The target is a DUF5675 domain-containing protein from an unclassified member of the Caudoviricetes, the tailed phages, and may be represented here by just one domain. The binder is a 113-residue nanobody.

Target sequence: MSSNPIVYLDRYPSTDQGTLGRLTLPNGVELATIELPDRDNKPRVSRILAGRYRCTKWSSKKFGNVWILHDTKGRSYILIHKGNVAGDTALGFKTHSAGCILVGLKAGLIWGQLAVTNSGSALRKCHEALDEYDEFYIQIEDF

Starting nanobody: QVQLVESGGGLVQPGRSLRLSCAASGYTLSKYAMAWYRQAPGKQRELVASIITSFLQVYADSVKGRFTISRDNGKNTVYLQMNSLKPEDTAVYYCNVQSPGYWGQGTQVTVSS

Computed backbone of the complex, before any changes:
Amino acid sequence: MSSNPIVYLDRYPSTDQGTLGRLTLPNGVELATIELPDRDNKPRVSRILAGRYRCTKWSSKKFGNVWILHDTKGRSYILIHKGNVAGDTALGFKTHSAGCILVGLKAGLIWGQLAVTNSGSALRKCHEALDEYDEFYIQIEDF
Amino acid sequence: QVQLVESGGGLVQPGRSLRLSCAASGYTLSKYAMAWYRQAPGKQRELVASIITSFLQVYADSVKGRFTISRDNGKNTVYLQMNSLKPEDTAVYYCNVQSPGYWGQGTQVTVSS
């Protein structure tokens, strides 16, 4: 069998409250995502550069079983994990991300801020689609 | 210079409708996320609706099902259709480009018997 499927992340326009997107899993399930705004790949304040990244399983006490993106130029520990918001904190918005990709079932508002909702359920759908693979690629495209 | 001009506000009775317009100049709206905010006296400005793309809109719970944000790229204009208006909808409504954060001057909506 083919061992390296591609997950597609189609970004929507960057906003100061985050970058919403659509994530397409290998089994055809579509999820919502939110990442930090475009701030020129600056660590801890920006989404990462568009492109194709190799992903593998990664685990920690804080996030549990998730995935890490490799070869993220100028960035480290870029994960796919649960969370709801990814706004620019310098502008007073809240964030659960320092560069990671947050998954949800759909876009919405939380605390009056652009967000993804049902992030735990979305992460479970990621596990259902991705756990059989030791590695996969994520293709991230800008709007 | 980028300019956003809101129009369509006014005084209406509860249960009626209004349509707000936000016309842009110096800026092509179709490439950007646009929003309507509102601010009632003594309250913080709050996000009412955002149009992220032609296929993705997000609404505050207080207006979901009653308000519709839309965009006409040919007219470079964003709309807010407000149906079933309530006194609680009384506010100044602002058009906003969500990044890089341009704002219009606002239009007053008053819902009162």

The target's site combines strand residues Leu20, Ala107, Gly108, Leu109 and Leu114 with loop residues Tyr12 to Gln17, Gly112 and Phe143. Numbering runs sequentially along each chain rather than following an antibody scheme. All structures and outcomes below are model predictions, plausible but untested by experiment.

## Lysine in place of Thr53

The binder's Thr53, in CDR2, packs against the target's Tyr12 and Phe143. Lysine here is predicted to weaken binding greatly. It keeps both neighbours and reaches the target's Pro13, while the binder's Leu56 loses the target's Ala107. A long, charged side chain probably fits poorly beside these aromatic rings.

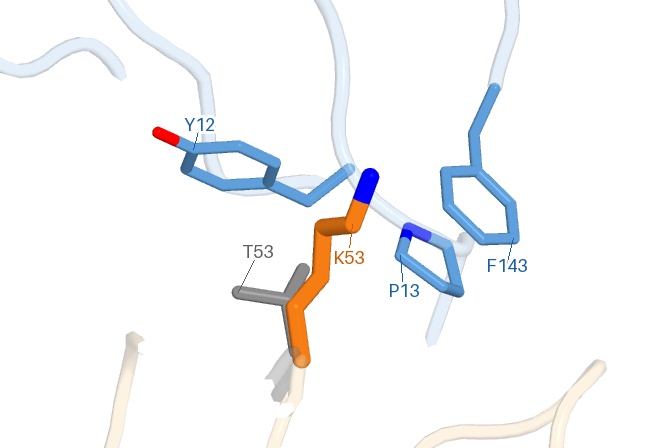
Lysine in place of Thr53 with the target's Tyr12, Pro13 and Phe143, showing the old side chain in gray, the new in orange and target residues in blue. The close-ups each come from a single predicted structure, whose polar contacts are dashed; the text follows the consensus of the predictions, so the two can differ.

## Isoleucine in place of Val58

Val58, also in CDR2, rests on the target's Gly108, Leu109 and Leu114. With isoleucine, predicted affinity is essentially unchanged, so the starting design remains the running best. The contacts are the same, suggesting that this hydrophobic patch accepts an extra carbon without rewarding it.

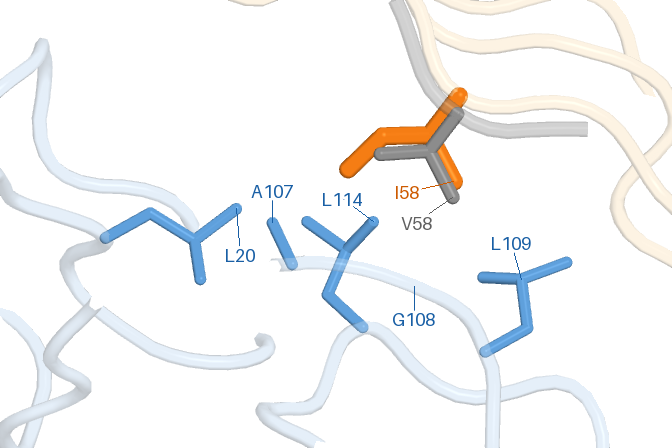
Isoleucine in place of Val58, near the target's Gly108, Leu109 and Leu114.

## Asparagine in place of Leu56

The CDR2 residue Leu56 lies against the target's Tyr12 and Ala107. The asparagine variant is predicted to bind far worse. Only the Tyr12 contact survives, and a polar amide is probably a poor substitute for leucine on this nonpolar surface.

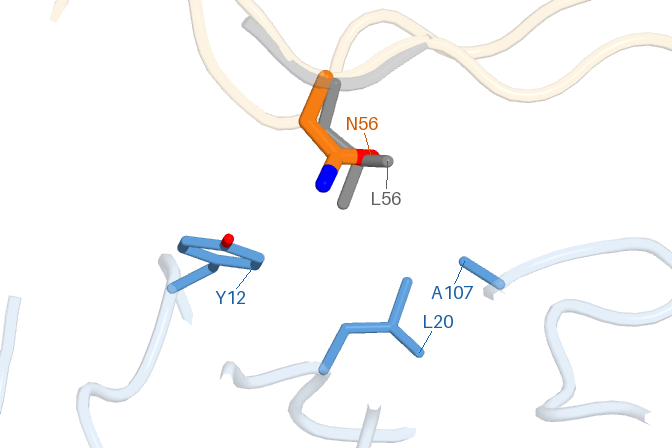
Asparagine in place of Leu56, near the target's Tyr12, Leu20 and Ala107.

## Glutamine in place of Val58

Glutamine replaces the valine that covers the target's Gly108, Leu109 and Leu114. The modelled interface deteriorates sharply, and the nanobody has no reliable placement. Burying an amide among leucines is a likely cost, one that isoleucine avoids.

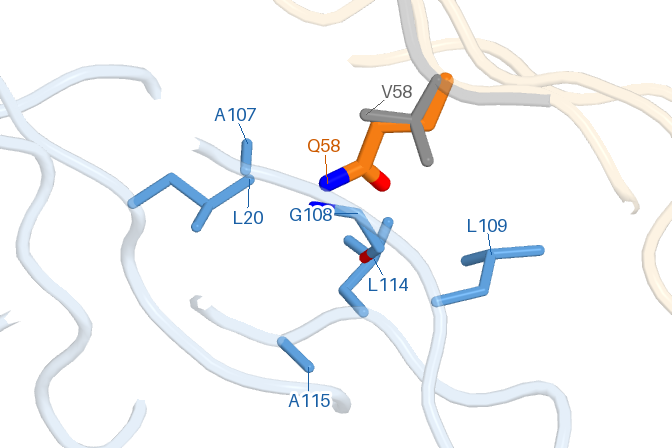
Glutamine in place of Val58, overlaid on the earlier design's pose near the target's Gly108, Leu109 and Leu114.

## Glycine in place of Ala33

Ala33, in CDR1, only grazes the target's Pro13 and Thr15. Predicted affinity falls steeply with glycine, which makes no lasting contact. CDR2's contacts also shift: the binder's Ile52 loses the target's Leu20, and the binder's Leu56 trades Ala107 for Leu20. The alanine may matter by steadying the surrounding structure.

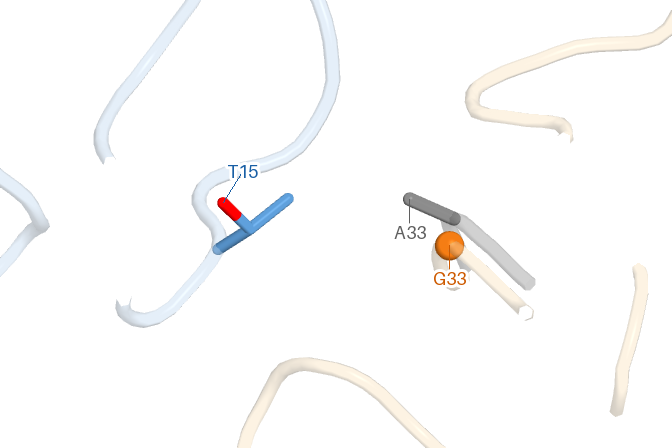
Glycine in place of Ala33, near the target's Thr15.

## Threonine in place of Gly101

In CDR3, Gly101 brushes the target's Asp16. Threonine is predicted to diminish binding. It forms a hydrogen bond to Asp16, but the backbone hydrogen bond between that residue and the binder's Gln98 disappears. The new bond seems a poor exchange for the old.

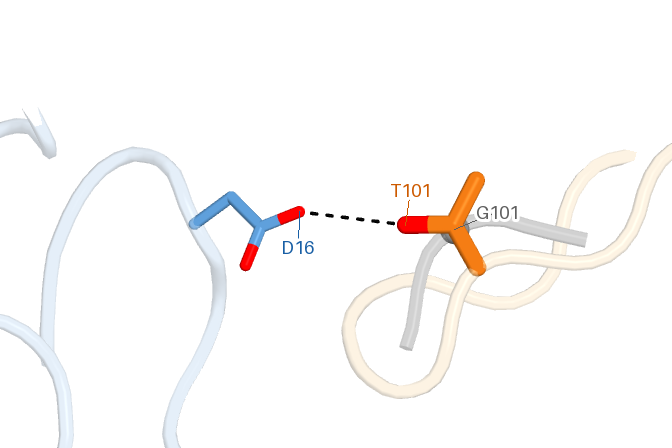
Threonine in place of Gly101, near the target's Asp16.

## Threonine in place of Gln98

The CDR3 residue Gln98 packs against the target's Thr15 and shares a backbone hydrogen bond with Asp16. Threonine is predicted to weaken binding severely. It still touches Thr15, but the binder loses the backbone bond, the bond from its Ser99 to Asp16, and its Leu56 contact with Ala107. Branching close to the backbone may distort the loop.

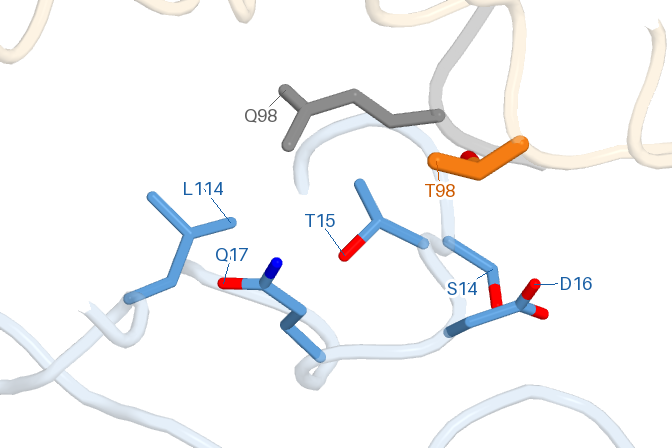
Threonine in place of Gln98, near the target's Thr15, Asp16 and Leu114.

## Methionine in place of Gln98

Methionine replaces the glutamine that lies on the target's Thr15 and pairs with the backbone of Asp16. The mutation is predicted to strengthen binding, and this variant becomes the running best. Both interactions persist, and methionine also reaches the target's Leu114. Unbranched near the backbone like glutamine, it probably preserves the loop while offering the leucine a nonpolar tip.

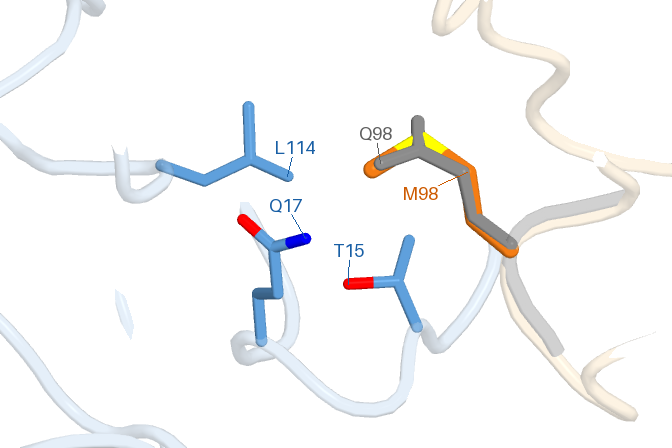
Methionine in place of Gln98, near the target's Thr15, Gln17 and Leu114.

## Glutamine in place of Val58, with Met98

Val58 still contacts the target's Gly108, Leu109 and Leu114 in the running best, where glutamine now replaces it. Predicted affinity drops heavily. Again no dependable pose emerges, so Met98 apparently cannot offset a polar group on this patch.

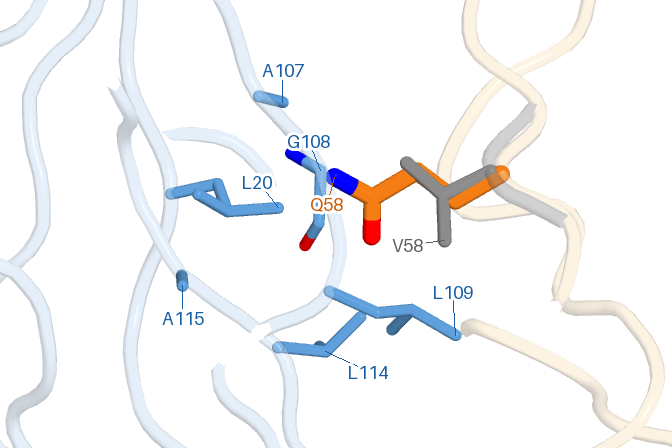
Glutamine in place of Val58, overlaid on the earlier design's pose near the target's Gly108, Leu109 and Leu114.

## Mutations at 32, 33, 59 and 99

This variant has tryptophan in place of Tyr32, phenylalanine in place of Ala33, aspartate in place of Tyr59 and threonine in place of Ser99. The first three original residues lightly touch the target's Pro13, Pro13 and Thr15, and Leu109, respectively. Ser99 packs against the target's Thr15 and hydrogen bonds to Asp16.

The variant is predicted to bind much worse, with no trustworthy pose. Larger rings in CDR1 could cause crowding, but no single mutation can be blamed.

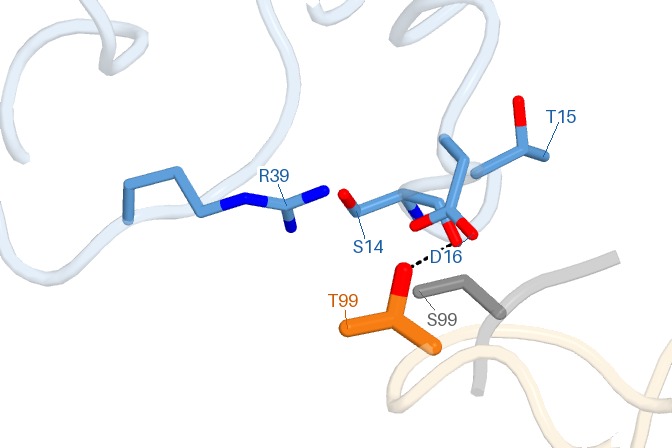
Threonine in place of Ser99, near the target's Ser14, Thr15 and Asp16.

## Glutamine in place of Ser99

Here glutamine alone replaces the CDR3 serine that contacts the target's Thr15 and Asp16. Predicted affinity holds about level, and the mutation is not kept. Glutamine hydrogen bonds to the target's Ser14 and Arg39 and packs along Ser14 to Asp16. These new bonds may merely compensate for the lost one to Asp16.

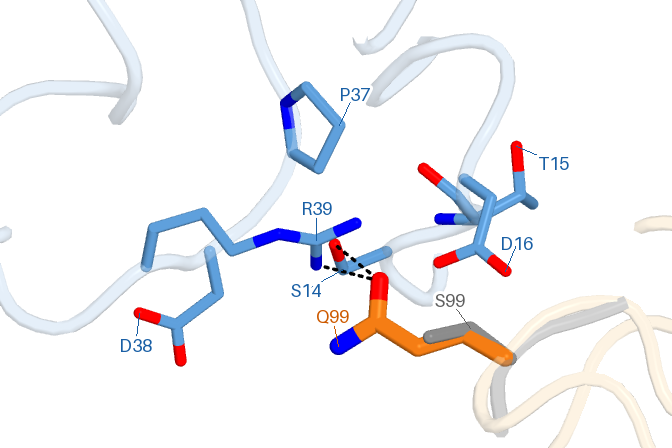
Glutamine in place of Ser99, near the target's Ser14, Asp16 and Arg39.

## Mutations at 50, 52, 58 and 99

The variant carries glycine in place of Ser50, proline in place of Ile52, isoleucine in place of Val58 and asparagine in place of Ser99. On the target, Ser50 skims Leu114, Ile52 packs against Tyr12, Leu20 and Leu114, Val58 covers Gly108, Leu109 and Leu114, and Ser99 meets Thr15 and Asp16.

Together the mutations are predicted to diminish binding greatly. Gly50 has no stable contact, and Pro52 and Ile58 touch the target only faintly, though Asn99 bonds to the backbone of the target's Ser14. Since Ile58 is tolerated alone, glycine and proline may be deforming CDR2, but neither is tested separately.

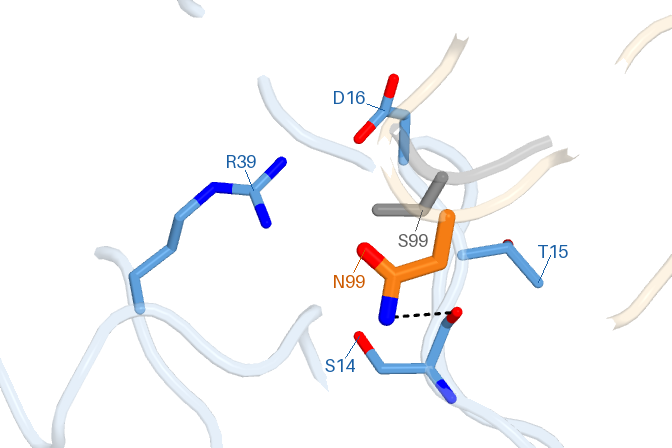
Asparagine in place of Ser99, near the target's Ser14, Thr15 and Asp16.

## Mutations at 33, 53, 98 and 99

This set puts tryptophan in place of Ala33, phenylalanine in place of Thr53, serine in place of Met98 and histidine in place of Ser99. On the target, Ala33 grazes Pro13 and Thr15, Thr53 meets Tyr12 and Phe143, Met98 and Ser99 engage Thr15 and Asp16, and Met98 also reaches Leu114.

The modelled interface deteriorates drastically, leaving no credible pose. Added bulk and the loss of methionine are both plausible causes and cannot be separated.

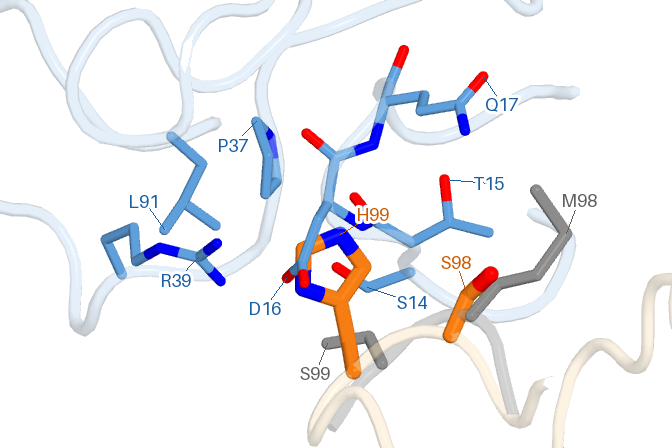
Histidine in place of Ser99 and serine in place of Met98, overlaid on the earlier design's pose near the target's Ser14 to Gln17.

## Mutations at 29, 31, 32 and 100

CDR1 receives isoleucine in place of Leu29, arginine in place of Lys31 and glutamate in place of Tyr32, and CDR3 receives lysine in place of Pro100. Leu29 and Pro100 have no persistent target contacts. Lys31 and Tyr32 brush the target's Pro13, and Lys31 also brushes Phe143.

The combination is predicted to boost binding and becomes the running best. Arg31 packs against the target's C-terminal Phe143 and hydrogen bonds to its backbone. Ile29 stays out of contact, Glu32 grazes the target's Pro13, and Lys100 grazes Asp16, while the binder's Ser99 loses Thr15 and Asp16. Arginine suits an aromatic ring with backbone oxygens nearby, but its share of the gain is not isolated.

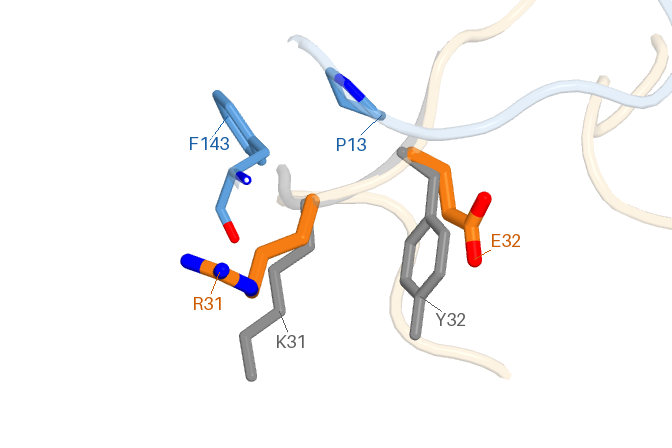
Arginine in place of Lys31 and glutamate in place of Tyr32, near the target's Pro13 and Phe143.

## Isoleucine in place of Leu56

Leu56 still packs against the target's Tyr12 and Ala107. With isoleucine the design is predicted to bind about as well, and leucine stays. Isoleucine keeps only Tyr12, as asparagine does, suggesting that nonpolar character matters more here than reaching Ala107.

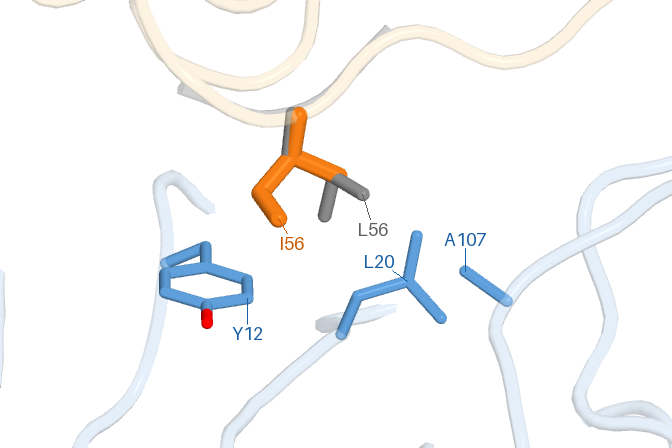
Isoleucine in place of Leu56, near the target's Tyr12, Leu20 and Ala107.

## What the predictions favor

The overall best design carries Ile29, Arg31, Glu32, Met98 and Lys100. Its interface is modelled with confidence, and it is predicted to bind far better than the starting nanobody.

Final nanobody: QVQLVESGGGLVQPGRSLRLSCAASGYTISREAMAWYRQAPGKQRELVASIITSFLQVYADSVKGRFTISRDNGKNTVYLQMNSLKPEDTAVYYCNVMSKGYWGQGTQVTVSS

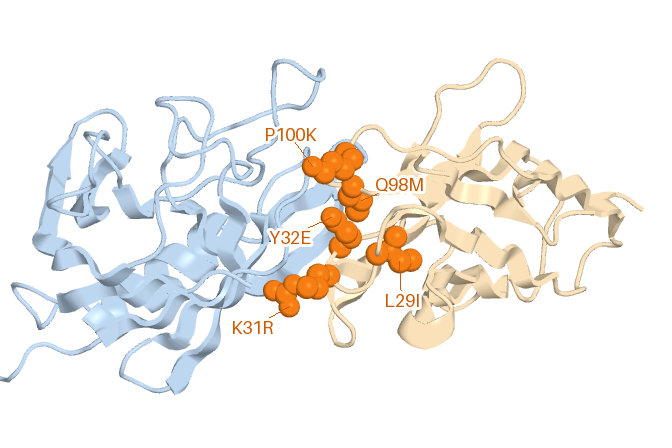
The whole final complex, with the target in pale blue, the binder in pale orange and side chains that differ from the start as orange spheres.

The predictions favor a largely hydrophobic CDR2 over the target's Tyr12 and strand residues: Ile52, a compact Thr53, leucine or isoleucine at 56, and valine or isoleucine at 58. In the framework, Leu47 packs against the target's Leu109 and Tyr37 hydrogen bonds to its Gln17, though neither is varied.

In CDR3 they favor methionine at 98, which reaches the target's Leu114 while keeping the backbone bond to Asp16. The binder's position 99 accepts serine or glutamine. Its Arg31 engages the target's Phe143, but is supported only as part of a group of mutations.

The models argue against polar amides at binder positions 56 and 58, lysine at 53, glycine at 33, and threonine at 98 or 101. New hydrogen bonds alone do not ensure higher predicted affinity, especially when they displace existing ones.